# Fitting an antibody to a charged face of 2-amino-3-ketobutyrate CoA ligase

Charged side chains are comfortable in water, and a binder that covers them must replace the hydrogen bonds they give up. This site on 2-amino-3-ketobutyrate CoA ligase from Bacillota poses that problem, with acidic and basic residues surrounding a few hydrophobic ones.

Target sequence: MAAISAVMNKNDAILSDELNHTSIIDGCRLSKAKIICVNHSDMDDLRRKAKEAVESDQYNKVMYITDGVFSMDGDVAKLPEIVKIAEEFGLLTSLM

Starting antibody Fv: VH: EVKLEESGGGLVQAGGSMKLSCVASGFTFKDAVLNWVRQSPEKGLEWVAEISKRGGIIATHYAESVKGRFSISRDDSRSTVYLQMNNLRAEDTGIYYCTRNANPYMPVMMYWGQGTSVTVSS VL: DIVLTQSPASLAVSPGQRATISCRPSESLLLDGVIRLNWFQQKPGQPPKLLIYAASTILSGVPARFTGSGSGTDFSLNIHPMEEDDIAMYFCQQGKKRPYTFGGGTKLEIK

Structure prediction before any mutation:
Amino acid sequence: MAAISAVMNKNDAILSDELNHTSIIDGCRLSKAKIICVNHSDMDDLRRKAKEAVESDQYNKVMYITDGVFSMDGDVAKLPEIVKIAEEFGLLTSLM
Amino acid sequence: EVKLEESGGGLVQAGGSMKLSCVASGFTFKDAVLNWVRQSPEKGLEWVAEISKRGGIIATHYAESVKGRFSISRDDSRSTVYLQMNNLRAEDTGIYYCTRNANPYMPVMMYWGQGTSVTVSS
Amino acid sequence: DIVLTQSPASLAVSPGQRATISCRPSESLLLDGVIRLNWFQQKPGQPPKLLIYAASTILSGVPARFTGSGSGTDFSLNIHPMEEDDIAMYFCQQGKKRPYTFGGGTKLEIK
């Protein structure tokens, strides 16, 4: 929680998985960054919202944060997609 | 709305000096990565210099053709980036654009100013 | 330095037809899984305007008739159908490594 506030501030955006634990959500709120909800494990939704956030000209940094415990079914297959999206749009990533 | 406004161009003799300014608004200047890009009919578009600030550490990079003669700097309190140009040559003639990358980790020059004209006479 | 060779230098296209502009980098533009090629449009008296980044990602607000494609060291910008508003200079640009470099440009005109 304190680590998120050390990196992110009110001029930034956080793309947060809709099923993130309350502790992750509370950490995001403490940063005062804009929180954008991303459908759980939906890579198309992640890409769309990342593109929108980066192109909106309102934000300096954009972070994707998700609880790494969520998906046991195909997590390995989605990691490459997450990395590609993050590189395409210059996202910071936090897989907690 | 992101805005970048360049100023300080004009006519200067070869060997002379000139300082360009780029005033930024509509975004948080502190973390932004800003560039100077110039354009001439002879050489087209040329990236000139970059300035970034990460964790309080300022980093600068220059095109080889201007290294040692040009210096990019920033004043965060004024949301302004500068390009000090020394020992100017005819080949430095062109329109100088201030640009901002999409975000600090994405080297895509998404925002451009209108440019300021620099003419170096012999 | 990465050299970007654009062709043709000038192209005239009838309205409604397809315009194709080629960009050939001197090396691959792939970095960390992303192709670091961008396309810009420039109209007289204006700064360059970003159209496409990451080779094929179209910036919001850019008409869908603009598409970017390619891989390796062979990329293209396609405009279909060609419209009068598309008369401009077009530049490719690489963001893989410093110095970031631009192609020589392609002048697109109405036939």
């Amino acid at each position: 929680m304190a680590a998120i506030s050390a990196v992110m501030n009110k001029n930034d955006a956080i793309l947060s998985d809709e099923l993130n634990h309350t502790s992750i959500i509370d950490g995001c709120r403490l940063s005062k960054a804009k929180i954008i909800c991303v459908n759980h494990s939906d890579m198309d939704d992640l890409r769309r919202k990342a593109k929108e956030a980066v192109e909106s000209d309102q934000y300096n940094k954009v972070m994707y944060i998700t609880d790494g415990v969520f998906s046991m079914d195909g997590d390995v297959a989605k990691l490459p997609e997450i990395v590609k999206i993050a590189e395409e749009f210059g996202l910071l990533t936090s897989l907690m | 709305e992101v805005k970048l406004e360049e100023s300080g161009g004009g006519l200067v003799q070869a060997g002379g000096s000139m300082k360009l300014s780029c005033v930024a608004s509509g975004f948080t200047f502190k973390d932004a990565v800003l560039n100077w890009v110039r354009q001439s009919p002879e050489k087209g578009l040329e990236w000139v210099a970059e300035i970034s600030k990460r964790g309080g550490i300022i980093a600068t990079h220059y095109a080889e053709s201007v290294k040692g003669r040009f210096s990019i700097s920033r004043d965060d309190s004024r949301s302004t980036v500068y390009l000090q140009m020394n020992n100017l040559r005819a080949e430095d003639t062109g329109i100088y654009y201030c640009t901002r990358n999409a975000n600090p980790y994405m080297p895509v020059m998404m925002y451009w100013g209108q440019g300021t004209s620099v003419t170096v006479s012999s | 330095d990465i050299v970007l060779t654009q062709s043709p230098a000038s192209l005239a296209v009838s309205p409604g037809q397809r315009a194709t502009i080629s960009c050939r980098p001197s090396e691959s533009l792939l970095l960390d899984g992303v192709i670091r090629l961008n396309w810009f449009q420039q109209k007289p008296g204006q700064p360059p305007k970003l159209l496409i980044y990451a080779a094929s990602t179209i910036l919001s607000g850019v008409p869908a008739r603009f598409t970017g494609s390619g891989s390796g060291t062979d990329f293209s910008l396609n405009i279909h159908p060609m419209e009068e508003d598309d008369i401009a200079m077009y530049f490719c640009q690489q963001g893989k490594k410093r110095p970031y470099t631009f192609g020589g440009g392609t002048k697109l005109e109405i036939k």

All structures and binding outcomes here come from computational prediction, and none is measured. Numbering is sequential along each chain. Each mutant is made from, and compared with, the template, meaning the best design so far.

## VH asparagine 103 to glutamine, VH tyrosine 105 to tryptophan, VL tyrosine 53 to phenylalanine

Together, these replacements are predicted to be severely damaging. In CDR-H3, VH Asn103 hydrogen-bonds to the backbone of target Phe89, while VH Tyr105 rests against target Lys61, Gly90 and Leu92. Framework VL Tyr53 hydrogen-bonds to target Glu55. The mutant has no reliable pose, so crowding in the loop and the missing VL hydroxyl are only possible explanations.

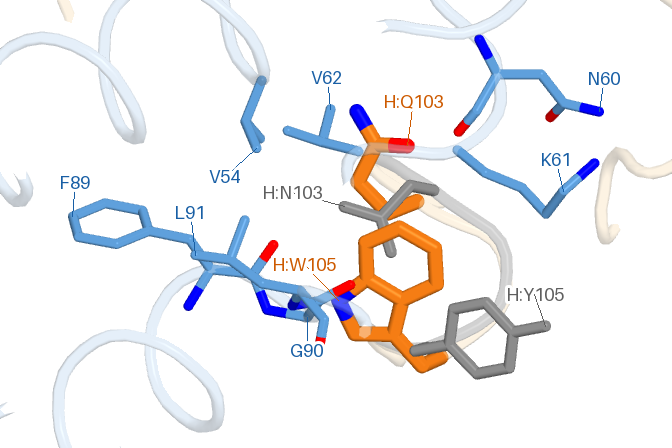
VH Trp105 and Gln103 overlaid near target Lys61 and Phe89, with old side chains gray, new ones orange and target residues blue. Throughout, dashed lines are the polar contacts of just the one model drawn; a bond that most other predictions lack is treated as absent in the text.

## VH threonine 28 to arginine, VH tyrosine 105 to tryptophan

This mutant is a far poorer predicted binder and cannot be placed with confidence. In CDR-H1, VH Thr28 hydrogen-bonds to target Asn11, which a long arginine may overshoot. Tryptophan at VH 105 is again suspect, but it is never tested alone.

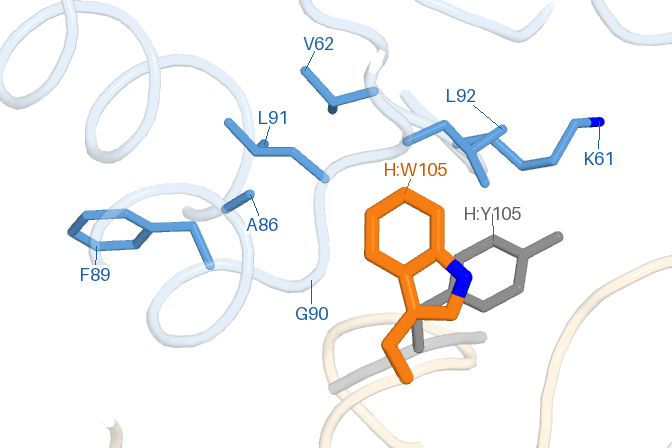
VH Trp105 overlaid on the template near target Lys61, Gly90 and Leu92.

## VL aspartate 32 to serine, VL serine 60 to phenylalanine

The pair is predicted to be very damaging, leaving the pose uncertain. Removing VL Asp32 from CDR-L1 should ease repulsion with target Glu87. However, VL Ser60 in CDR-L2 hydrogen-bonds to target Lys51 and Glu55, and a phenyl ring cannot stand in for its hydroxyl.

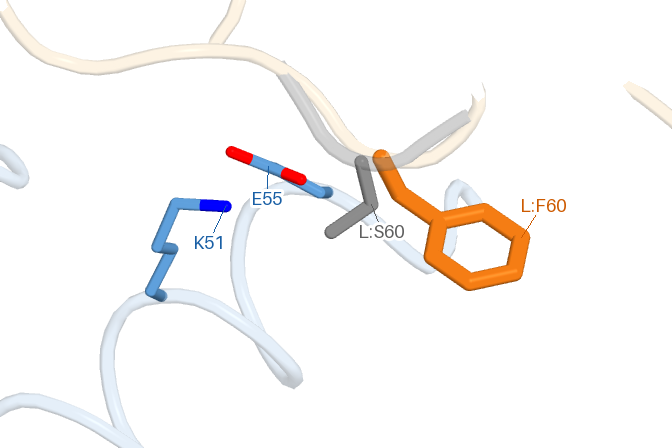
VL Phe60 superimposed beside target Lys51 and Glu55.

## VH arginine 100 to histidine, VH alanine 102 to glycine, VH tyrosine 105 to lysine

A much poorer predicted binder results, without a dependable pose. In CDR-H3, VH Arg100 and Ala102 only graze target Tyr59 and Val54, respectively. Glycine may loosen the loop, while lysine trades an aromatic surface for a positive charge near target Lys61.

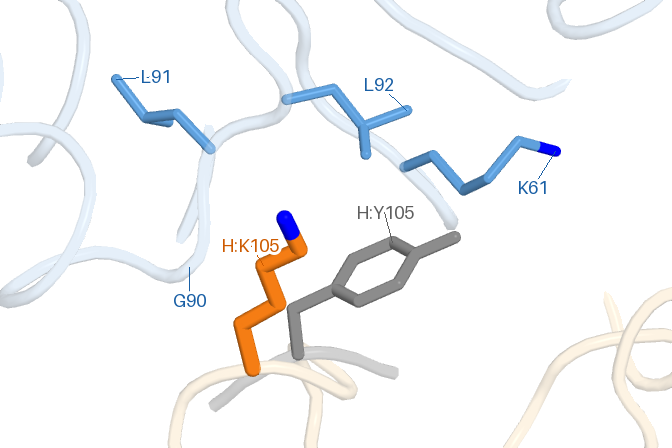
VH Lys105 set into the template pose by target Lys61, Gly90 and Leu92.

## VH arginine 100 to proline, VH tyrosine 111 to phenylalanine, VL leucine 59 to proline

The prediction is that this trio is highly damaging. VH Tyr111 in CDR-H3 lies against target Asp57, and VL Leu59 in CDR-L2 against target Glu55. No clear pose emerges, but proline restricts the backbone and could distort either loop.

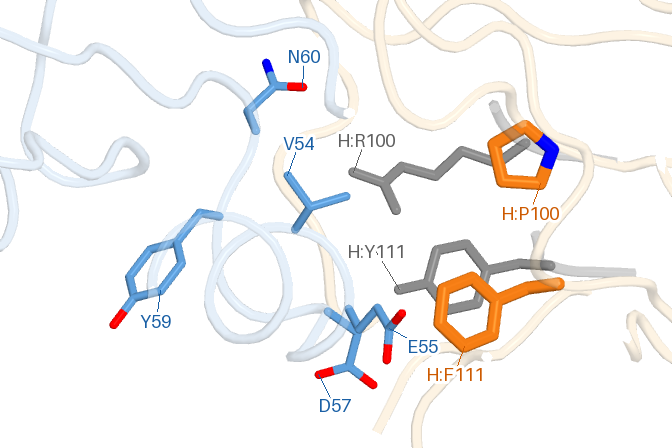
VH Phe111 and Pro100 overlaid near target Asp57 and Tyr59.

## VH asparagine 103 to aspartate, VH tyrosine 111 to glutamine, VL aspartate 32 to asparagine

These replacements give a far poorer predicted binder whose placement is unresolved. Aspartate cannot donate a hydrogen bond to the backbone of target Phe89, and glutamine removes the ring beside target Asp57. Those costs may outweigh neutralizing VL Asp32.

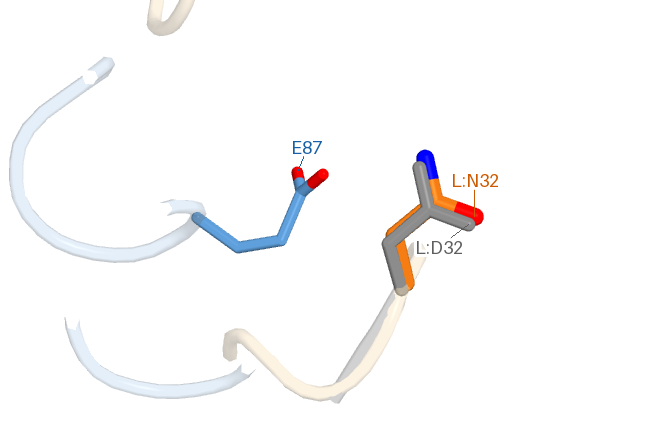
VL Asn32 superimposed next to target Glu87.

## VL tyrosine 53 to lysine, VL leucine 59 to isoleucine

This combination is predicted to be strongly damaging. Both original residues contact target Glu55, and VL Tyr53 also covers target Phe89. Lysine could pair with the glutamate but would probably sacrifice that aromatic packing, though there is no trustworthy pose to check.

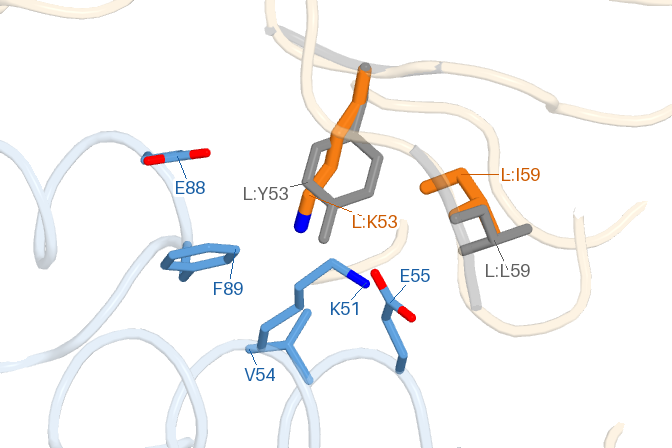
VL Lys53 and Ile59 overlaid near target Glu55 and Phe89.

## VH arginine 100 to glutamine, VL leucine 59 to aspartate

The mutant is a much poorer predicted binder, with no settled pose. Aspartate puts a negative charge where VL Leu59 meets target Glu55, and losing VH Arg100 removes a positive one. Electrostatic repulsion is a plausible reading.

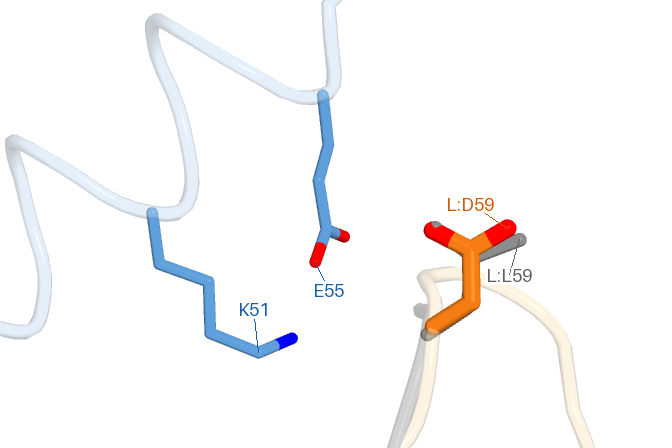
VL Asp59 in the template pose beside target Lys51 and Glu55.

## VH methionine 110 to arginine, VL leucine 31 to threonine

This pair is predicted to be advantageous, and the mutant becomes the template. In CDR-H3, VH Met110 packs against target Glu55, whereas arginine only brushes target Glu55 and Asp57. In CDR-L1, VL Thr31 just reaches target Glu87, where leucine has no consistent contact.

Elsewhere, VH Tyr111 gains a hydrogen bond to target Asp57, VL Arg36 gains one to the backbone of target Glu87, and VH Thr28 settles against target Asn60. The backbone of VH Val2 loses its bond to target Asp57. The benefit may reflect these adjustments or added positive charge near acidic residues, and neither replacement can be credited alone.

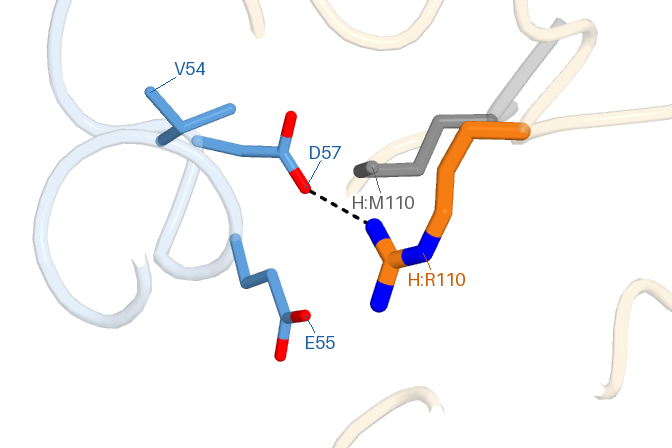
VH methionine 110 to arginine, with target Val54, Glu55 and Asp57.

## VL glycine 33 to glutamate, VL serine 60 to glycine

Against the new template, this is a far poorer predicted binder. VL Glu33 in CDR-L1 makes fuller contact with target Lys84 than glycine does. VL Gly60 keeps the backbone bond to target Glu55 but loses serine's side-chain bonds to target Lys51 and Glu55. The salt bridge from VL Arg36 to target Glu87 also disappears, so lost polar contacts probably outweigh the new packing.

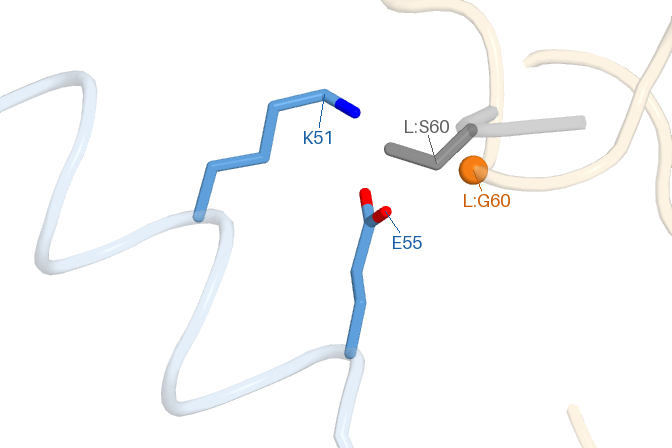
VL serine 60 to glycine, with target Lys51 and Glu55.

## VL arginine 36 to leucine, VL leucine 59 to glutamine

Making both changes is predicted to be severely damaging, and no credible pose remains. VL Arg36 in CDR-L1 holds target Glu87 through packing, a salt bridge and a hydrogen bond to its backbone. Leucine can supply neither polar interaction, while glutamine may disturb the packing against target Glu55.

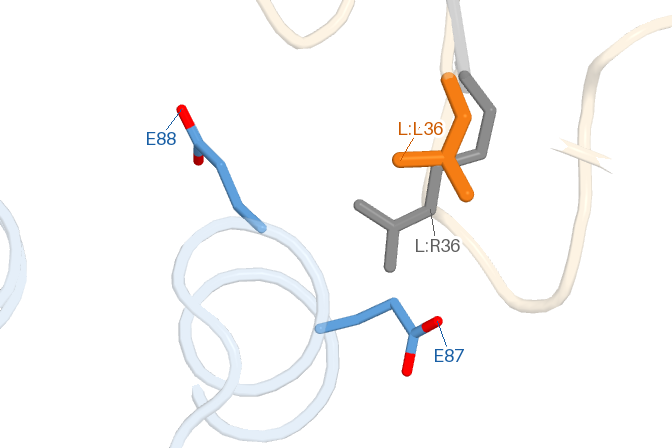
VL Leu36 overlaid near target Glu87 and Glu88.

## VH proline 104 to glutamine, VL glycine 33 to tryptophan, VL arginine 36 to asparagine

The result is a much poorer predicted binder with a shifted pose. VL Trp33 spreads over target Pro80, Val83 and Lys84, and its backbone bonds to target Glu87. Yet VL Asn36 makes no lasting contact, VH Gln104 in CDR-H3 loses most of proline's packing against target Asn60, and VH Asp31 loses its salt bridge to target Lys61. The new hydrophobic contact apparently fails to compensate.

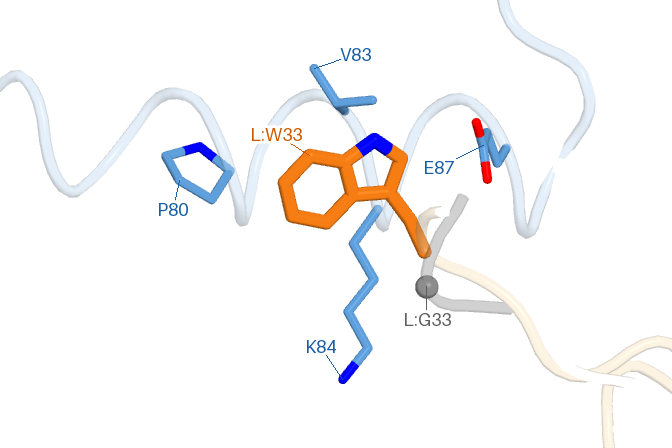
VL glycine 33 to tryptophan, with target Pro80, Val83, Lys84 and Glu87.

## VH tyrosine 111 to phenylalanine, VL alanine 54 to aspartate

These two are predicted to be highly damaging. Phenylalanine lacks the hydroxyl for VH Tyr111's bond to target Asp57, and aspartate adds a like charge where VL Ala54 in CDR-L2 skims target Glu88. With the pose undetermined, either could be responsible.

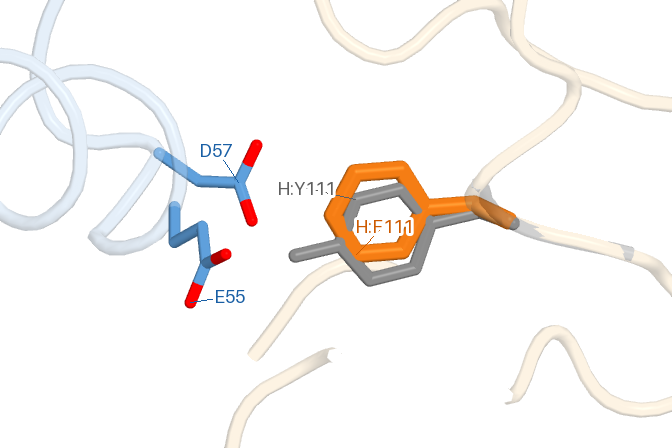
VH Phe111 superimposed near target Glu55 and Asp57.

## VH aspartate 31 to isoleucine, VH tyrosine 111 to proline, VL aspartate 32 to tyrosine

Here the mutant is a far poorer predicted binder and lacks a convincing pose. Isoleucine cannot reproduce the polar links from VH Asp31 in CDR-H1 to target Asn60 and Lys61, nor proline the bond to target Asp57. Tyrosine removes a like charge near target Glu87 but adds bulk.

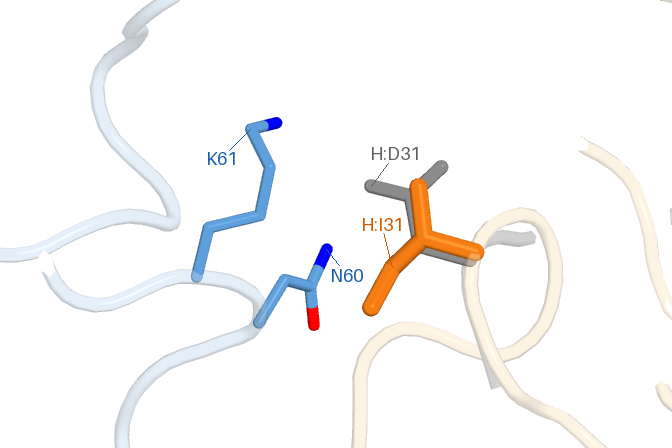
VH Ile31 overlaid beside target Asn60 and Lys61.

## VL alanine 54 to arginine, VL leucine 59 to aspartate

This pairing is predicted to be very damaging, with no reliable placement. Arginine complements target Glu88 in charge but may not fit in alanine's space. Mutants carrying either charge at VL 54 fare badly, which suggests a size limit, although aspartate near target Glu55 could equally explain this one.

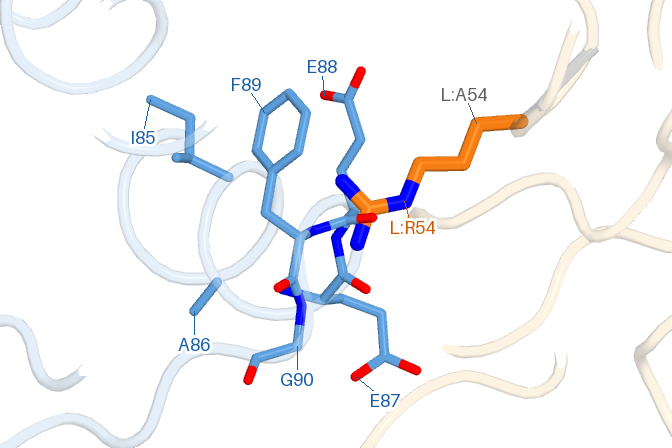
VL Arg54 in the template pose near target Glu87, Glu88 and Phe89.

## VH threonine 28 to leucine, VH alanine 102 to methionine, VH methionine 106 to leucine

A better predicted binder emerges, and all three replacements enter the template. VH Leu28 contacts target Asn11 as well as Asn60. In CDR-H3, VH Met102 packs against target Val54, which alanine scarcely reaches, and VH Leu106 adds target Glu88 to methionine's contact with target Phe89. Fuller packing plausibly outweighs the loss of VH Asp31's salt bridge to target Lys61, though the individual contributions are unknown.

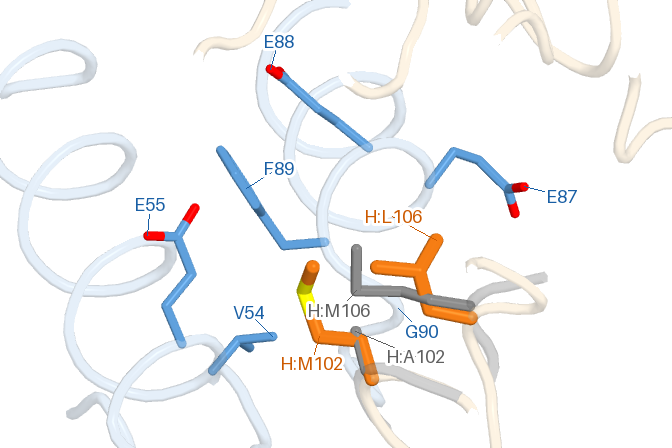
VH Leu106 and Met102, with target Val54, Glu88 and Phe89.

## VH aspartate 31 to serine, VH leucine 106 to glutamine

On the updated template, these are predicted to be strongly damaging, and the pose becomes uncertain. Serine may be too short to keep the hydrogen bond to target Asn60, while glutamine puts a polar amide where leucine covers target Phe89.

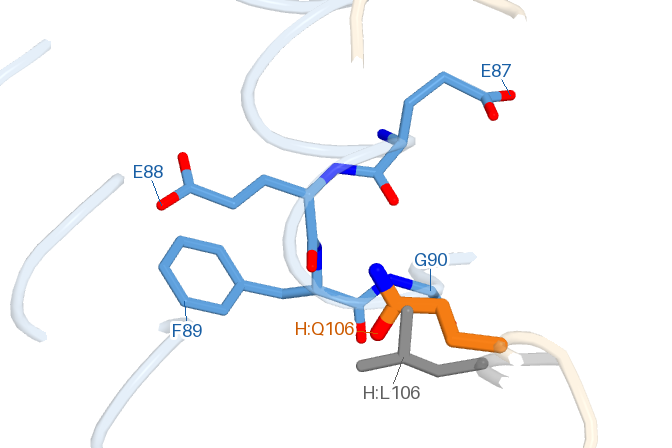
VH Gln106 overlaid near target Glu88 and Phe89.

## VL valine 34 to asparagine, VL threonine 57 to tryptophan

This mutant is a much poorer predicted binder. In CDR-L1, VL Asn34 gains a hydrogen bond to the backbone of target Glu88 but loses valine's packing against target Lys84. In CDR-L2, VL Trp57 lies against target Arg47, Lys51 and Phe89 without threonine's bonds to target Arg47 and Glu88. VL Ser60 also loses its side-chain bonds, suggesting a wider disruption of this polar network.

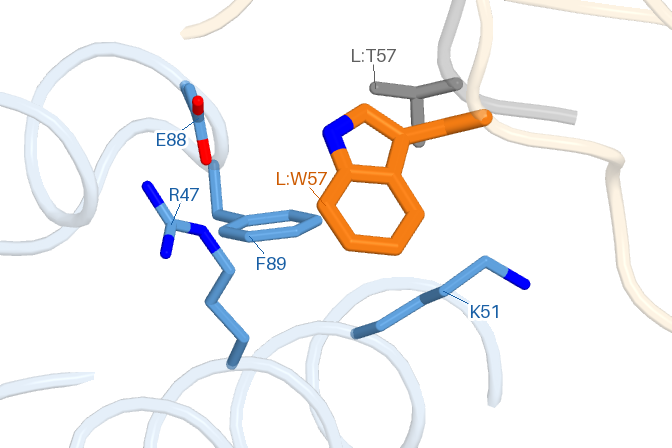
VL threonine 57 to tryptophan, with target Arg47, Lys51, Glu88 and Phe89.

## The final design and what the predictions favor

The best design combines VH Leu28, Met102, Leu106 and Arg110 with VL Thr31. It is a far better predicted binder than the start, with a confidently modelled interface.

Final sequence: VH: EVKLEESGGGLVQAGGSMKLSCVASGFLFKDAVLNWVRQSPEKGLEWVAEISKRGGIIATHYAESVKGRFSISRDDSRSTVYLQMNNLRAEDTGIYYCTRNMNPYLPVMRYWGQGTSVTVSS VL: DIVLTQSPASLAVSPGQRATISCRPSESLLTDGVIRLNWFQQKPGQPPKLLIYAASTILSGVPARFTGSGSGTDFSLNIHPMEEDDIAMYFCQQGKKRPYTFGGGTKLEIK

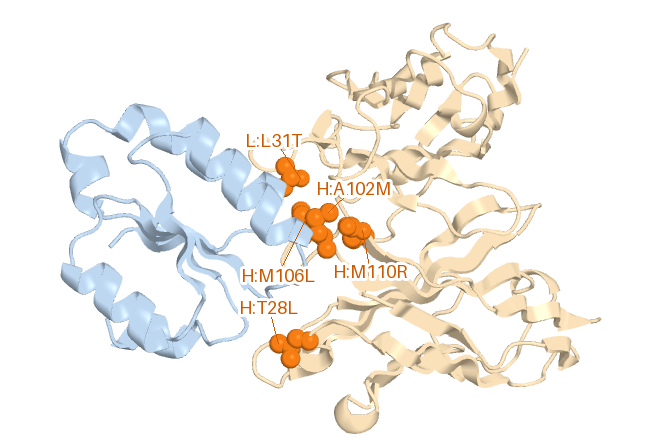
The final complex, with the target pale blue, the binder pale orange and side chains that differ from the start as orange spheres.

The predictions favor nonpolar side chains at VH 102 and 106 against target Val54 and Phe89, and leucine at VH 28 against target Asn11 and Asn60. They retain tyrosines at VH 105, over target Lys61, Gly90 and Leu92, and at VL 53, against target Glu55 and Phe89.

Around that packing, they favor specific polar partners. VL Arg36 pairs with target Glu87, while VH Arg100 and Tyr111 engage target Asp57. VH Asp31 bonds to target Asn60, and VH Asn103 to the backbone of target Phe89. The small hydroxyl residues VL Thr57 and Ser60 serve target Arg47, Glu88, Lys51 and Glu55.

The predictions disfavor new acids near target Glu55 or Glu88, new prolines in the contacting loops, and trading hydrogen bonds for bulk. Every mutant carries several replacements, so each preference at a single position remains an inference.